Side-chain edits in a minibinder against an Escherichia coli repressor

The target is the probable [Fe-S]-dependent transcriptional repressor of Escherichia coli O7:K1.

Target sequence: MASLIQVRDLLALRGRMEAAQISQTLNTPQPMINAMLQQLESMGKAVRIQEEPDGCLSGNCKSCPEGKACLREWWALR

Starting binder sequence: SMRDDILMLLEMSDRAMRRAFSEGLEGSKALRGSLRTITTLVDFMREQVPSKARELARLKAEVRRGIERFDADGAMNALSKIKEIARENI

Co-folded model of the target and the binder:
Amino acid sequence: MASLIQVRDLLALRGRMEAAQISQTLNTPQPMINAMLQQLESMGKAVRIQEEPDGCLSGNCKSCPEGKACLREWWALR
Amino acid sequence: SMRDDILMLLEMSDRAMRRAFSEGLEGSKALRGSLRTITTLVDFMREQVPSKARELARLKAEVRRGIERFDADGAMNALSKIKEIARENI
Repeated sequence: MASLIQVRDLLALRGRMEAAQISQTLNTPQPMINAMLQQLESMGKAVRIQEEPDGCLSGNCKSCPEGKACLREWWALR
Repeated sequence: SMRDDILMLLEMSDRAMRRAFSEGLEGSKALRGSLRTITTLVDFMREQVPSKARELARLKAEVRRGIERFDADGAMNALSKIKEIARENI
């Protein structure tokens, strides 16, 4: 309960964040953050946002397998 | 604590699954969402408790099968055992 609230409040403060950024900010293992984000999503309180990194068009992507996008996944409150 | 957080998320999934089963909500977002959360938590638990990793993998599969077949007893029994492992080992 408190941990879900901390994730929600952090997203409210910062807007959108990657799961790794949330993990570092809250000093919590990323699998736990992933589970909390999935729970918030199932409750309709958070959404995942996938987009190409800005650097993909400039060749900054390290790997872009055909059919697999160099997508970054962000989380935000709905 | 990490154990308390894992158990809280498992209990939220437990409650959501029991509701979905009792209401006949086969194929629901609640069951699918619970399966995703349980899968993520169990994979993490397998890293934390290597001695239980094979049992946890089996239990995860039993939850999945129970949800896919709309078998409440199978799914909830497996989830109960997952919670017990968390209580005793984390």

All structures and effects on binding described here are computed, and none has been measured.

The first candidate makes the edits M8F/L9Y/F44Y in the starting binder, the initial template. Binder Met8 lies against target Met1 and Leu4, Leu9 against target Met36 and Gln39, and Phe44 against target Pro29, Pro31 and Met32. The edits are expected to hurt greatly. No reliable complex is predicted, perhaps because the larger side chains do not fit.

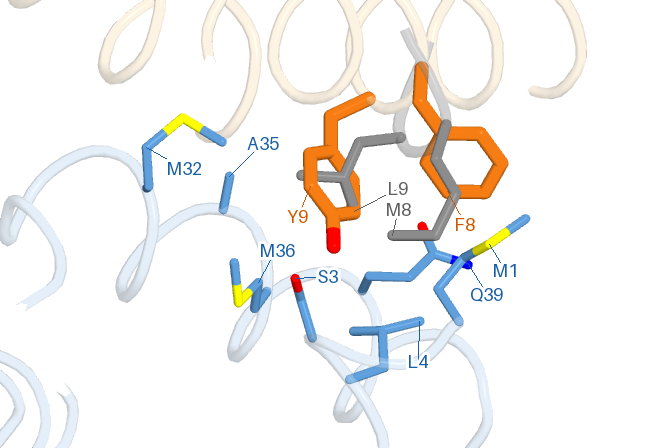
L9Y and M8F near target Leu4, Met36 and Gln39, with old side chains in gray, new ones in orange and target residues in blue. Here and below, any dashes link polar atoms that lie close in one sampled model; the text counts only contacts that most of the models share.

In D5W/T37S, binder Asp5 starts out hydrogen-bonded to target Ser3 and resting on Met36, while binder Thr37 grazes target Gln38 and Gln39. This pair is expected to hurt severely. The binder's placement becomes uncertain; tryptophan's bulk is a plausible but unisolated cause.

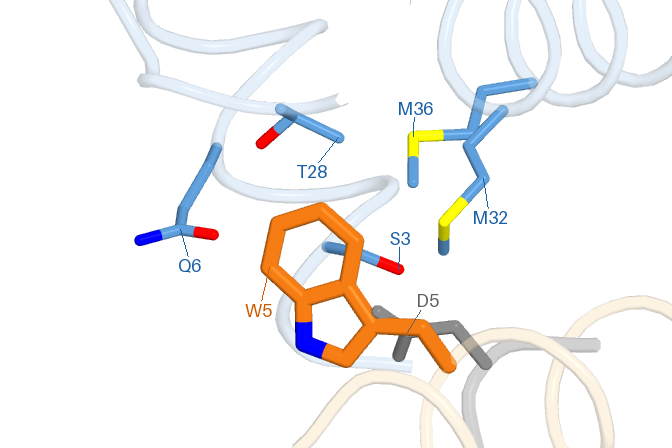
D5W beside target Ser3, Met32 and Met36.

T37Q/T40F alters Thr37 and binder Thr40, which contacts target Ala35 and hydrogen-bonds to Gln38. The change is expected to hurt badly. It yields no dependable binding geometry, possibly because two enlarged neighbors crowd the target helix.

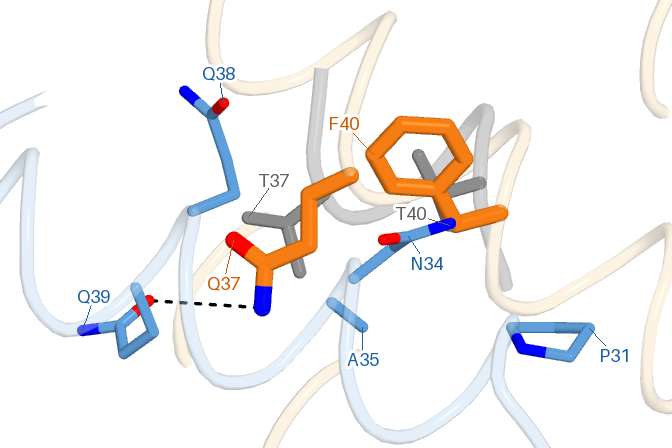
T40F and T37Q facing target Ala35, Gln38 and Gln39.

I6A/M12T shortens two residues of the binder's first helix: Ile6, on target Met32, and Met12, on target Leu4 and Gln39. Shortening them is expected to hurt. Ala6 hardly reaches Met32 and Thr12 keeps only Gln39, suggesting a cost in lost nonpolar contact.

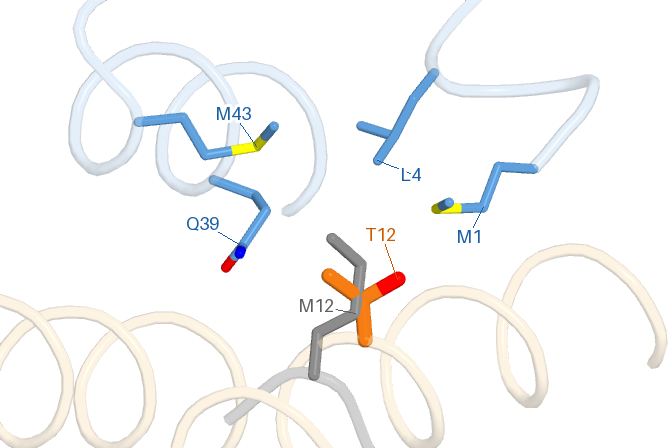
M12T with target Leu4, Gln39 and Met43.

D5L/I6M/T40M replaces the binder residues that meet target Ser3 and Met36, Met32, and Ala35 and Gln38, respectively. Together the edits are expected to help, and this candidate becomes the template. Leu5 nestles among target Met1, Met32 and Met36, Met6 stays on Met32, and Met40 spans target Asn34, Ala35 and Gln38. Binder Met2 also gains target Pro29 and Met32. Fuller coverage of this methionine-rich surface may be responsible, though no single edit can be credited.

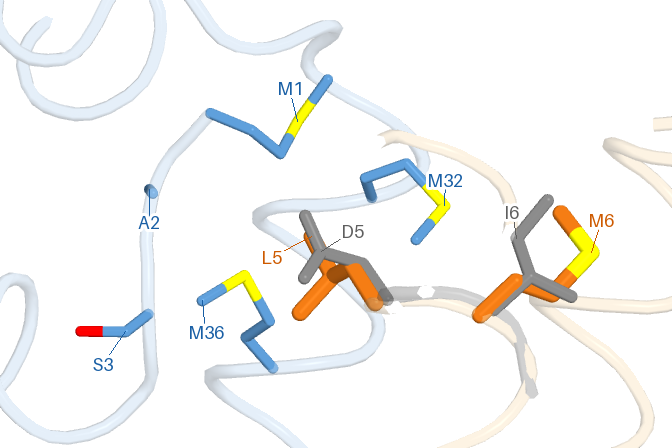
D5L and I6M among target Met1, Met32 and Met36.

S1I/L41W changes binder Ser1, which brushes target Met1, and Leu41, which sits on target Met32 and Ala35. The pair is expected to hurt greatly. No trustworthy complex emerges, and the likelier culprit is tryptophan, which may overfill the leucine's space.

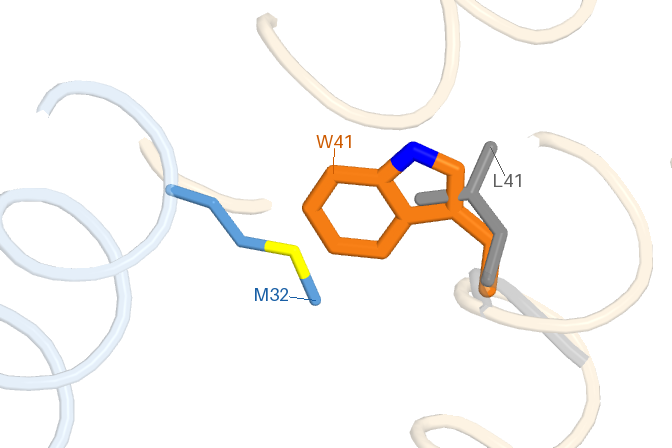
L41W and target Met32, with the old binder laid onto the new pose.

In M8D/S13I/M40T, binder Met8 initially contacts target Leu4, Ser13 skims target Gln39, and Met40 covers target Asn34, Ala35 and Gln38. This combination is expected to hurt. Asp8 finds no lasting partner, Ile13 remains marginal, and Thr40 shifts to target Pro31. A carboxylate is probably a poor match for the nonpolar Leu4.

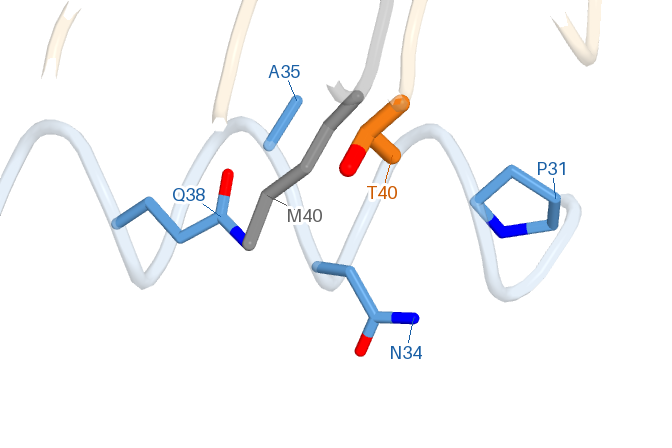
M40T near target Pro31, Asn34, Ala35 and Gln38.

T37L/M40T pairs the same Met40 edit with one at binder Thr37, which lightly touches target Ala35, Gln38 and Gln39. Little change is expected, and the template stands. Both new residues contact Ala35, and Thr40 hydrogen-bonds to Gln38, which may offset methionine's lost reach.

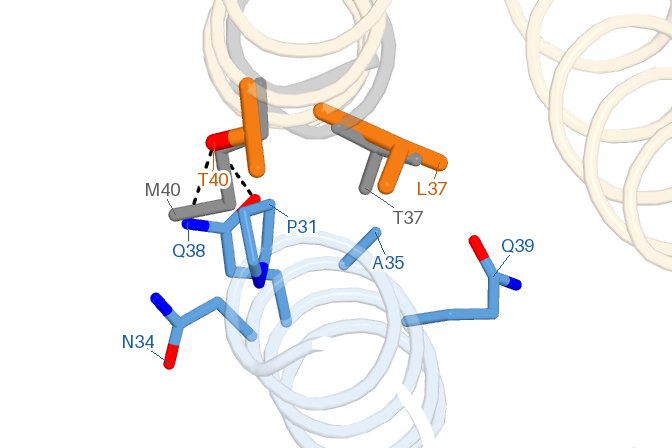
M40T and T37L opposite target Ala35, Gln38 and Gln39.

A16R/T37V edits binder Ala16, which has no steady target partner, and the lightly engaged Thr37. These edits are expected to help and enter the template. Arg16 hydrogen-bonds to target Ser42, while Val37 settles against target Gln38 and Gln39. Arginine's reach, or valine's exchange of a hydroxyl for a methyl without extra bulk, could account for the gain.

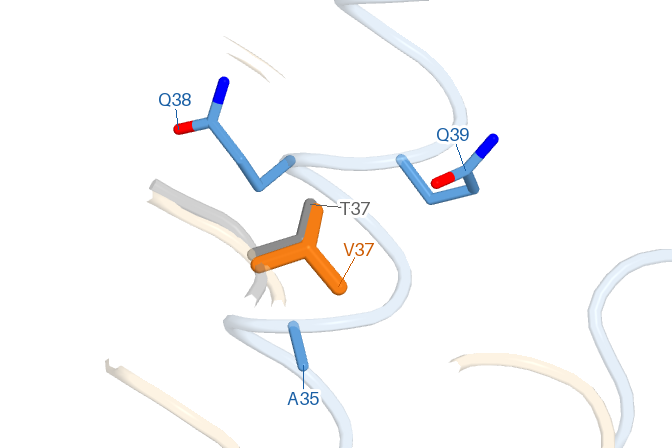
T37V beside target Ala35, Gln38 and Gln39.

L5S/S13I/R16A replaces binder Leu5, among three target methionines, Ser13, near target Gln39, and Arg16, bonded to target Ser42. The set is expected neither to help nor to hurt and is not kept. Ala16 loses the bond and Ile13 stays peripheral, but Ser5 retains target Met1 and hydrogen-bonds to the backbone of target Ala2, perhaps in compensation.

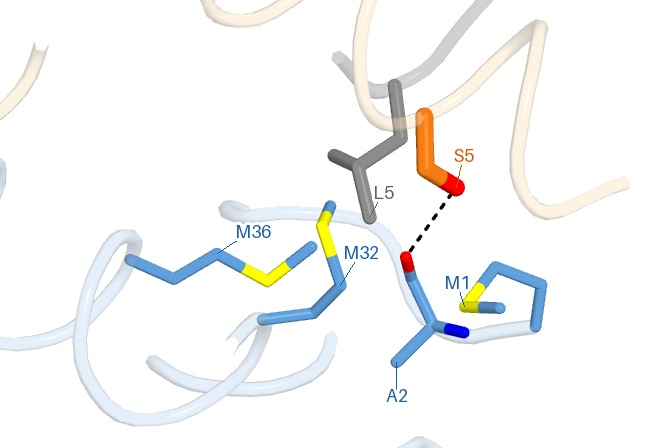
L5S with target Met1, Ala2, Met32 and Met36.

M12N/M40N exchanges binder Met12, now on target Leu4, Gln39 and Met43, and Met40, on target Asn34, Ala35 and Gln38. The exchange is expected to hurt severely. Asn40 remains engaged, hydrogen-bonding to Asn34 and Gln38, whereas Asn12 only grazes Gln39. Lost hydrophobic contact at position 12 seems the likelier cause, echoing the candidate with Thr12.

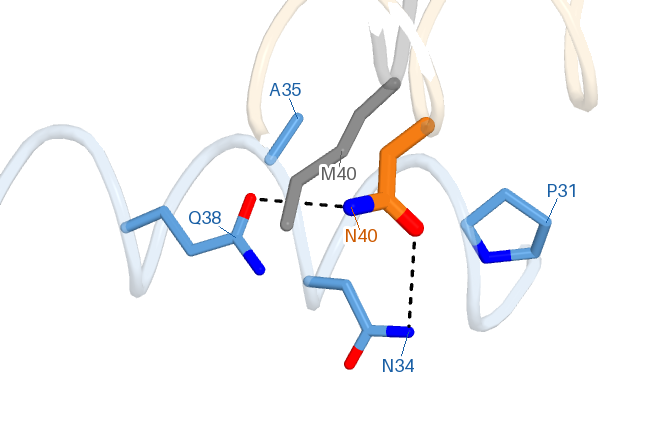
M40N facing target Pro31, Asn34, Ala35 and Gln38.

L5M/M8L/R16Y alters the binder's contacts with the three target methionines, Leu4 and Ser42, respectively. These edits are expected to hurt. Met5 adds target Ser3, but Leu8 loses its hold on Leu4 and Tyr16 makes no bond to Ser42. Hydrophobicity alone may be insufficient at position 8, where methionine reaches farther.

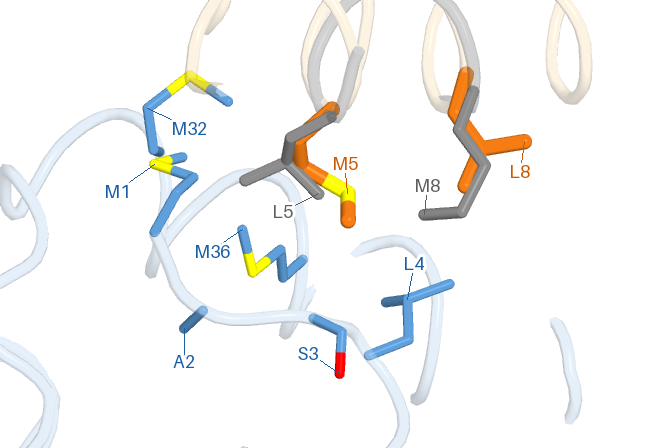
L5M and M8L near target Met1, Ser3, Leu4 and Met36.

M40T/R46M changes binder Met40, still on target Asn34, Ala35 and Gln38, and binder Arg46, which has no persistent target contact. Expected to help, this candidate becomes the template. Thr40 keeps Asn34 and Ala35 and hydrogen-bonds to Gln38, while Met46 remains unengaged. The contacts do not fully explain the gain, since the same bond appeared in T37L/M40T without net benefit.

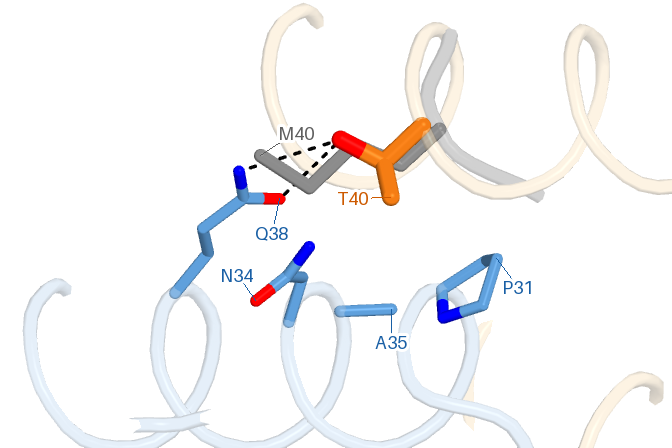
M40T alongside target Asn34, Ala35 and Gln38.

S13H/F44I edits binder Ser13, at the fringe of target Gln39, and Phe44, on target Pro29, Pro31 and Met32. The pair is expected to hurt greatly. The binder can no longer be placed reliably. Aromatic rings stack well on prolines, so losing phenylalanine is a plausible cause, though histidine may contribute.

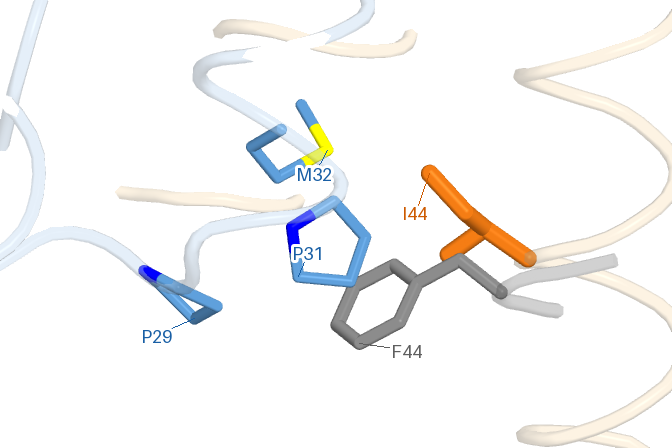
F44I with target Pro29, Pro31 and Met32.

L9I/V37Y changes binder Leu9, on target Met36 and Gln39, and Val37, on target Gln38 and Gln39. These edits are expected to hurt badly. The predicted arrangement is too uncertain to interpret, but isoleucine's branching or tyrosine's size could spoil a close fit.

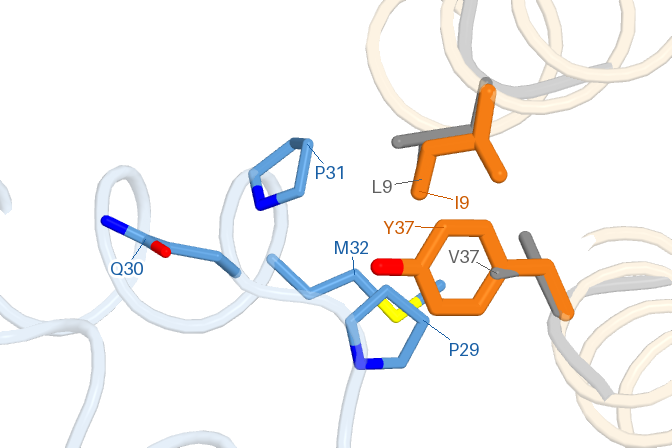
L9I and V37Y with target Pro29, Gln30, Pro31 and Met32, the old binder laid onto the new pose.

M12F/S13F puts rings at binder Met12, on target Leu4 and Gln39, and Ser13, which scarcely meets Gln39. No real difference is expected, so the template is retained. Phe12 contacts target Gln39, Ser42 and Met43, and Phe13 target Gln38 and Gln39. The gains may be cancelled as position 12 leaves Leu4 and binder Arg16 loses its bond to Ser42.

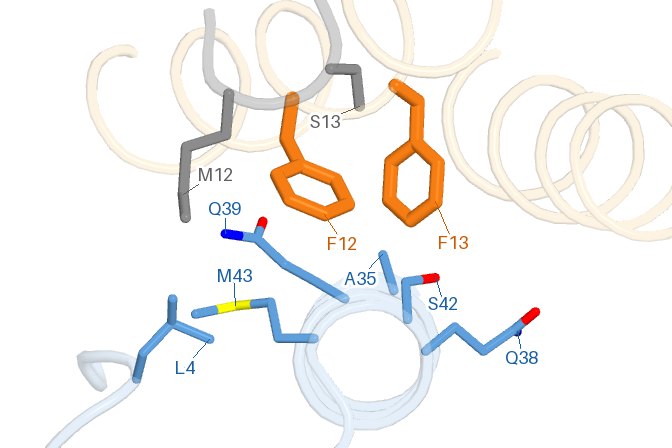
M12F and S13F near target Gln38, Gln39, Ser42 and Met43.

M8D/V37I replaces binder Met8, on target Leu4, and Val37, on target Gln38 and Gln39. The change is expected to hurt. Ile37 preserves both contacts while Asp8 again disengages, which points toward position 8.

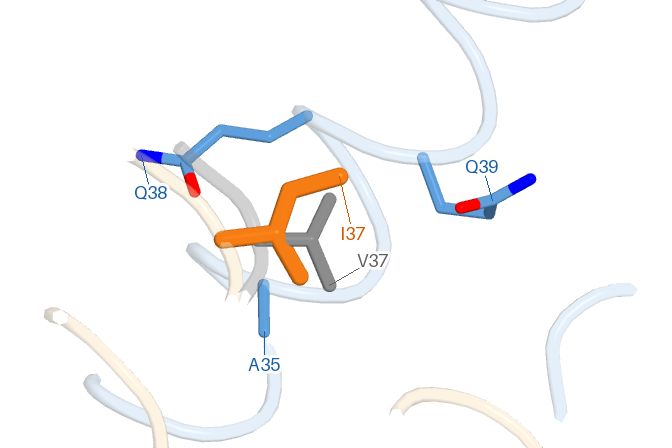
V37I beside target Ala35, Gln38 and Gln39.

L5S/M6I edits binder Leu5, on target Met1, Met32 and Met36, and Met6, on Met32. The expected effect is neutral, and the edits are not carried forward. Ile6 keeps Met32 while Ser5 makes only glancing contacts, suggesting that leucine is dispensable here.

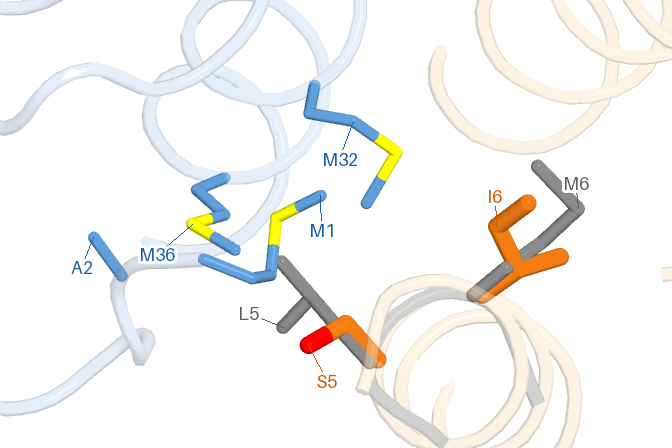
L5S and M6I among target Met1, Ala2, Met32 and Met36.

The best design therefore carries D5L/I6M/A16R/T37V/R46M, with position 40 back at threonine. Relative to the start, these edits are expected to help greatly, and the interface is predicted with confidence.

Final binder sequence: SMRDLMLMLLEMSDRRMRRAFSEGLEGSKALRGSLRVITTLVDFMMEQVPSKARELARLKAEVRRGIERFDADGAMNALSKIKEIARENI

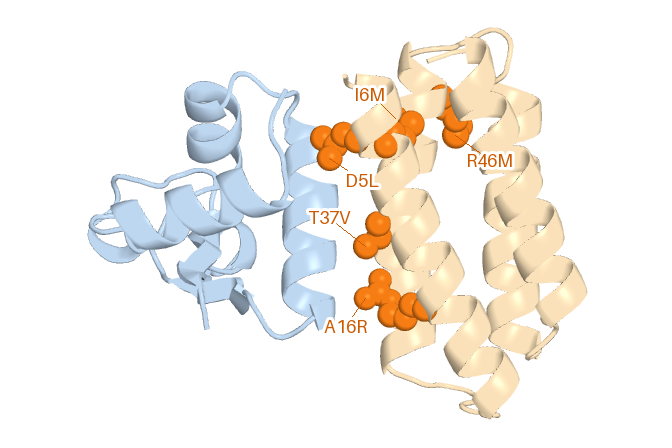
The final complex, with the target in pale blue, the binder in pale orange and side chains that differ from the start as orange spheres.

The predictions favor a largely nonpolar face on two binder helices, although every positional preference is inferred from combined edits. On the first helix, they favor Met8 against target Leu4, Leu9 against target Met36 and Gln39, and a large hydrophobic residue at position 12. Binder Met2, Leu5 and Met6 cover the patch around target Met32, with latitude at positions 5 and 6. Binder Arg16 adds hydrogen bonds to target Gln39 and Ser42 but appears replaceable.

On the second helix, they favor a compact aliphatic residue such as Val37 against target Gln38 and Gln39, Thr40 bonded to target Gln38, Leu41 on target Met32 and Ala35, and Phe44 over target Pro29 and Pro31. They disfavor aspartate at binder position 8, small polar residues at 12, replacement of Leu9 or Phe44, and bulky aromatics at 5, 37, 40 and 41.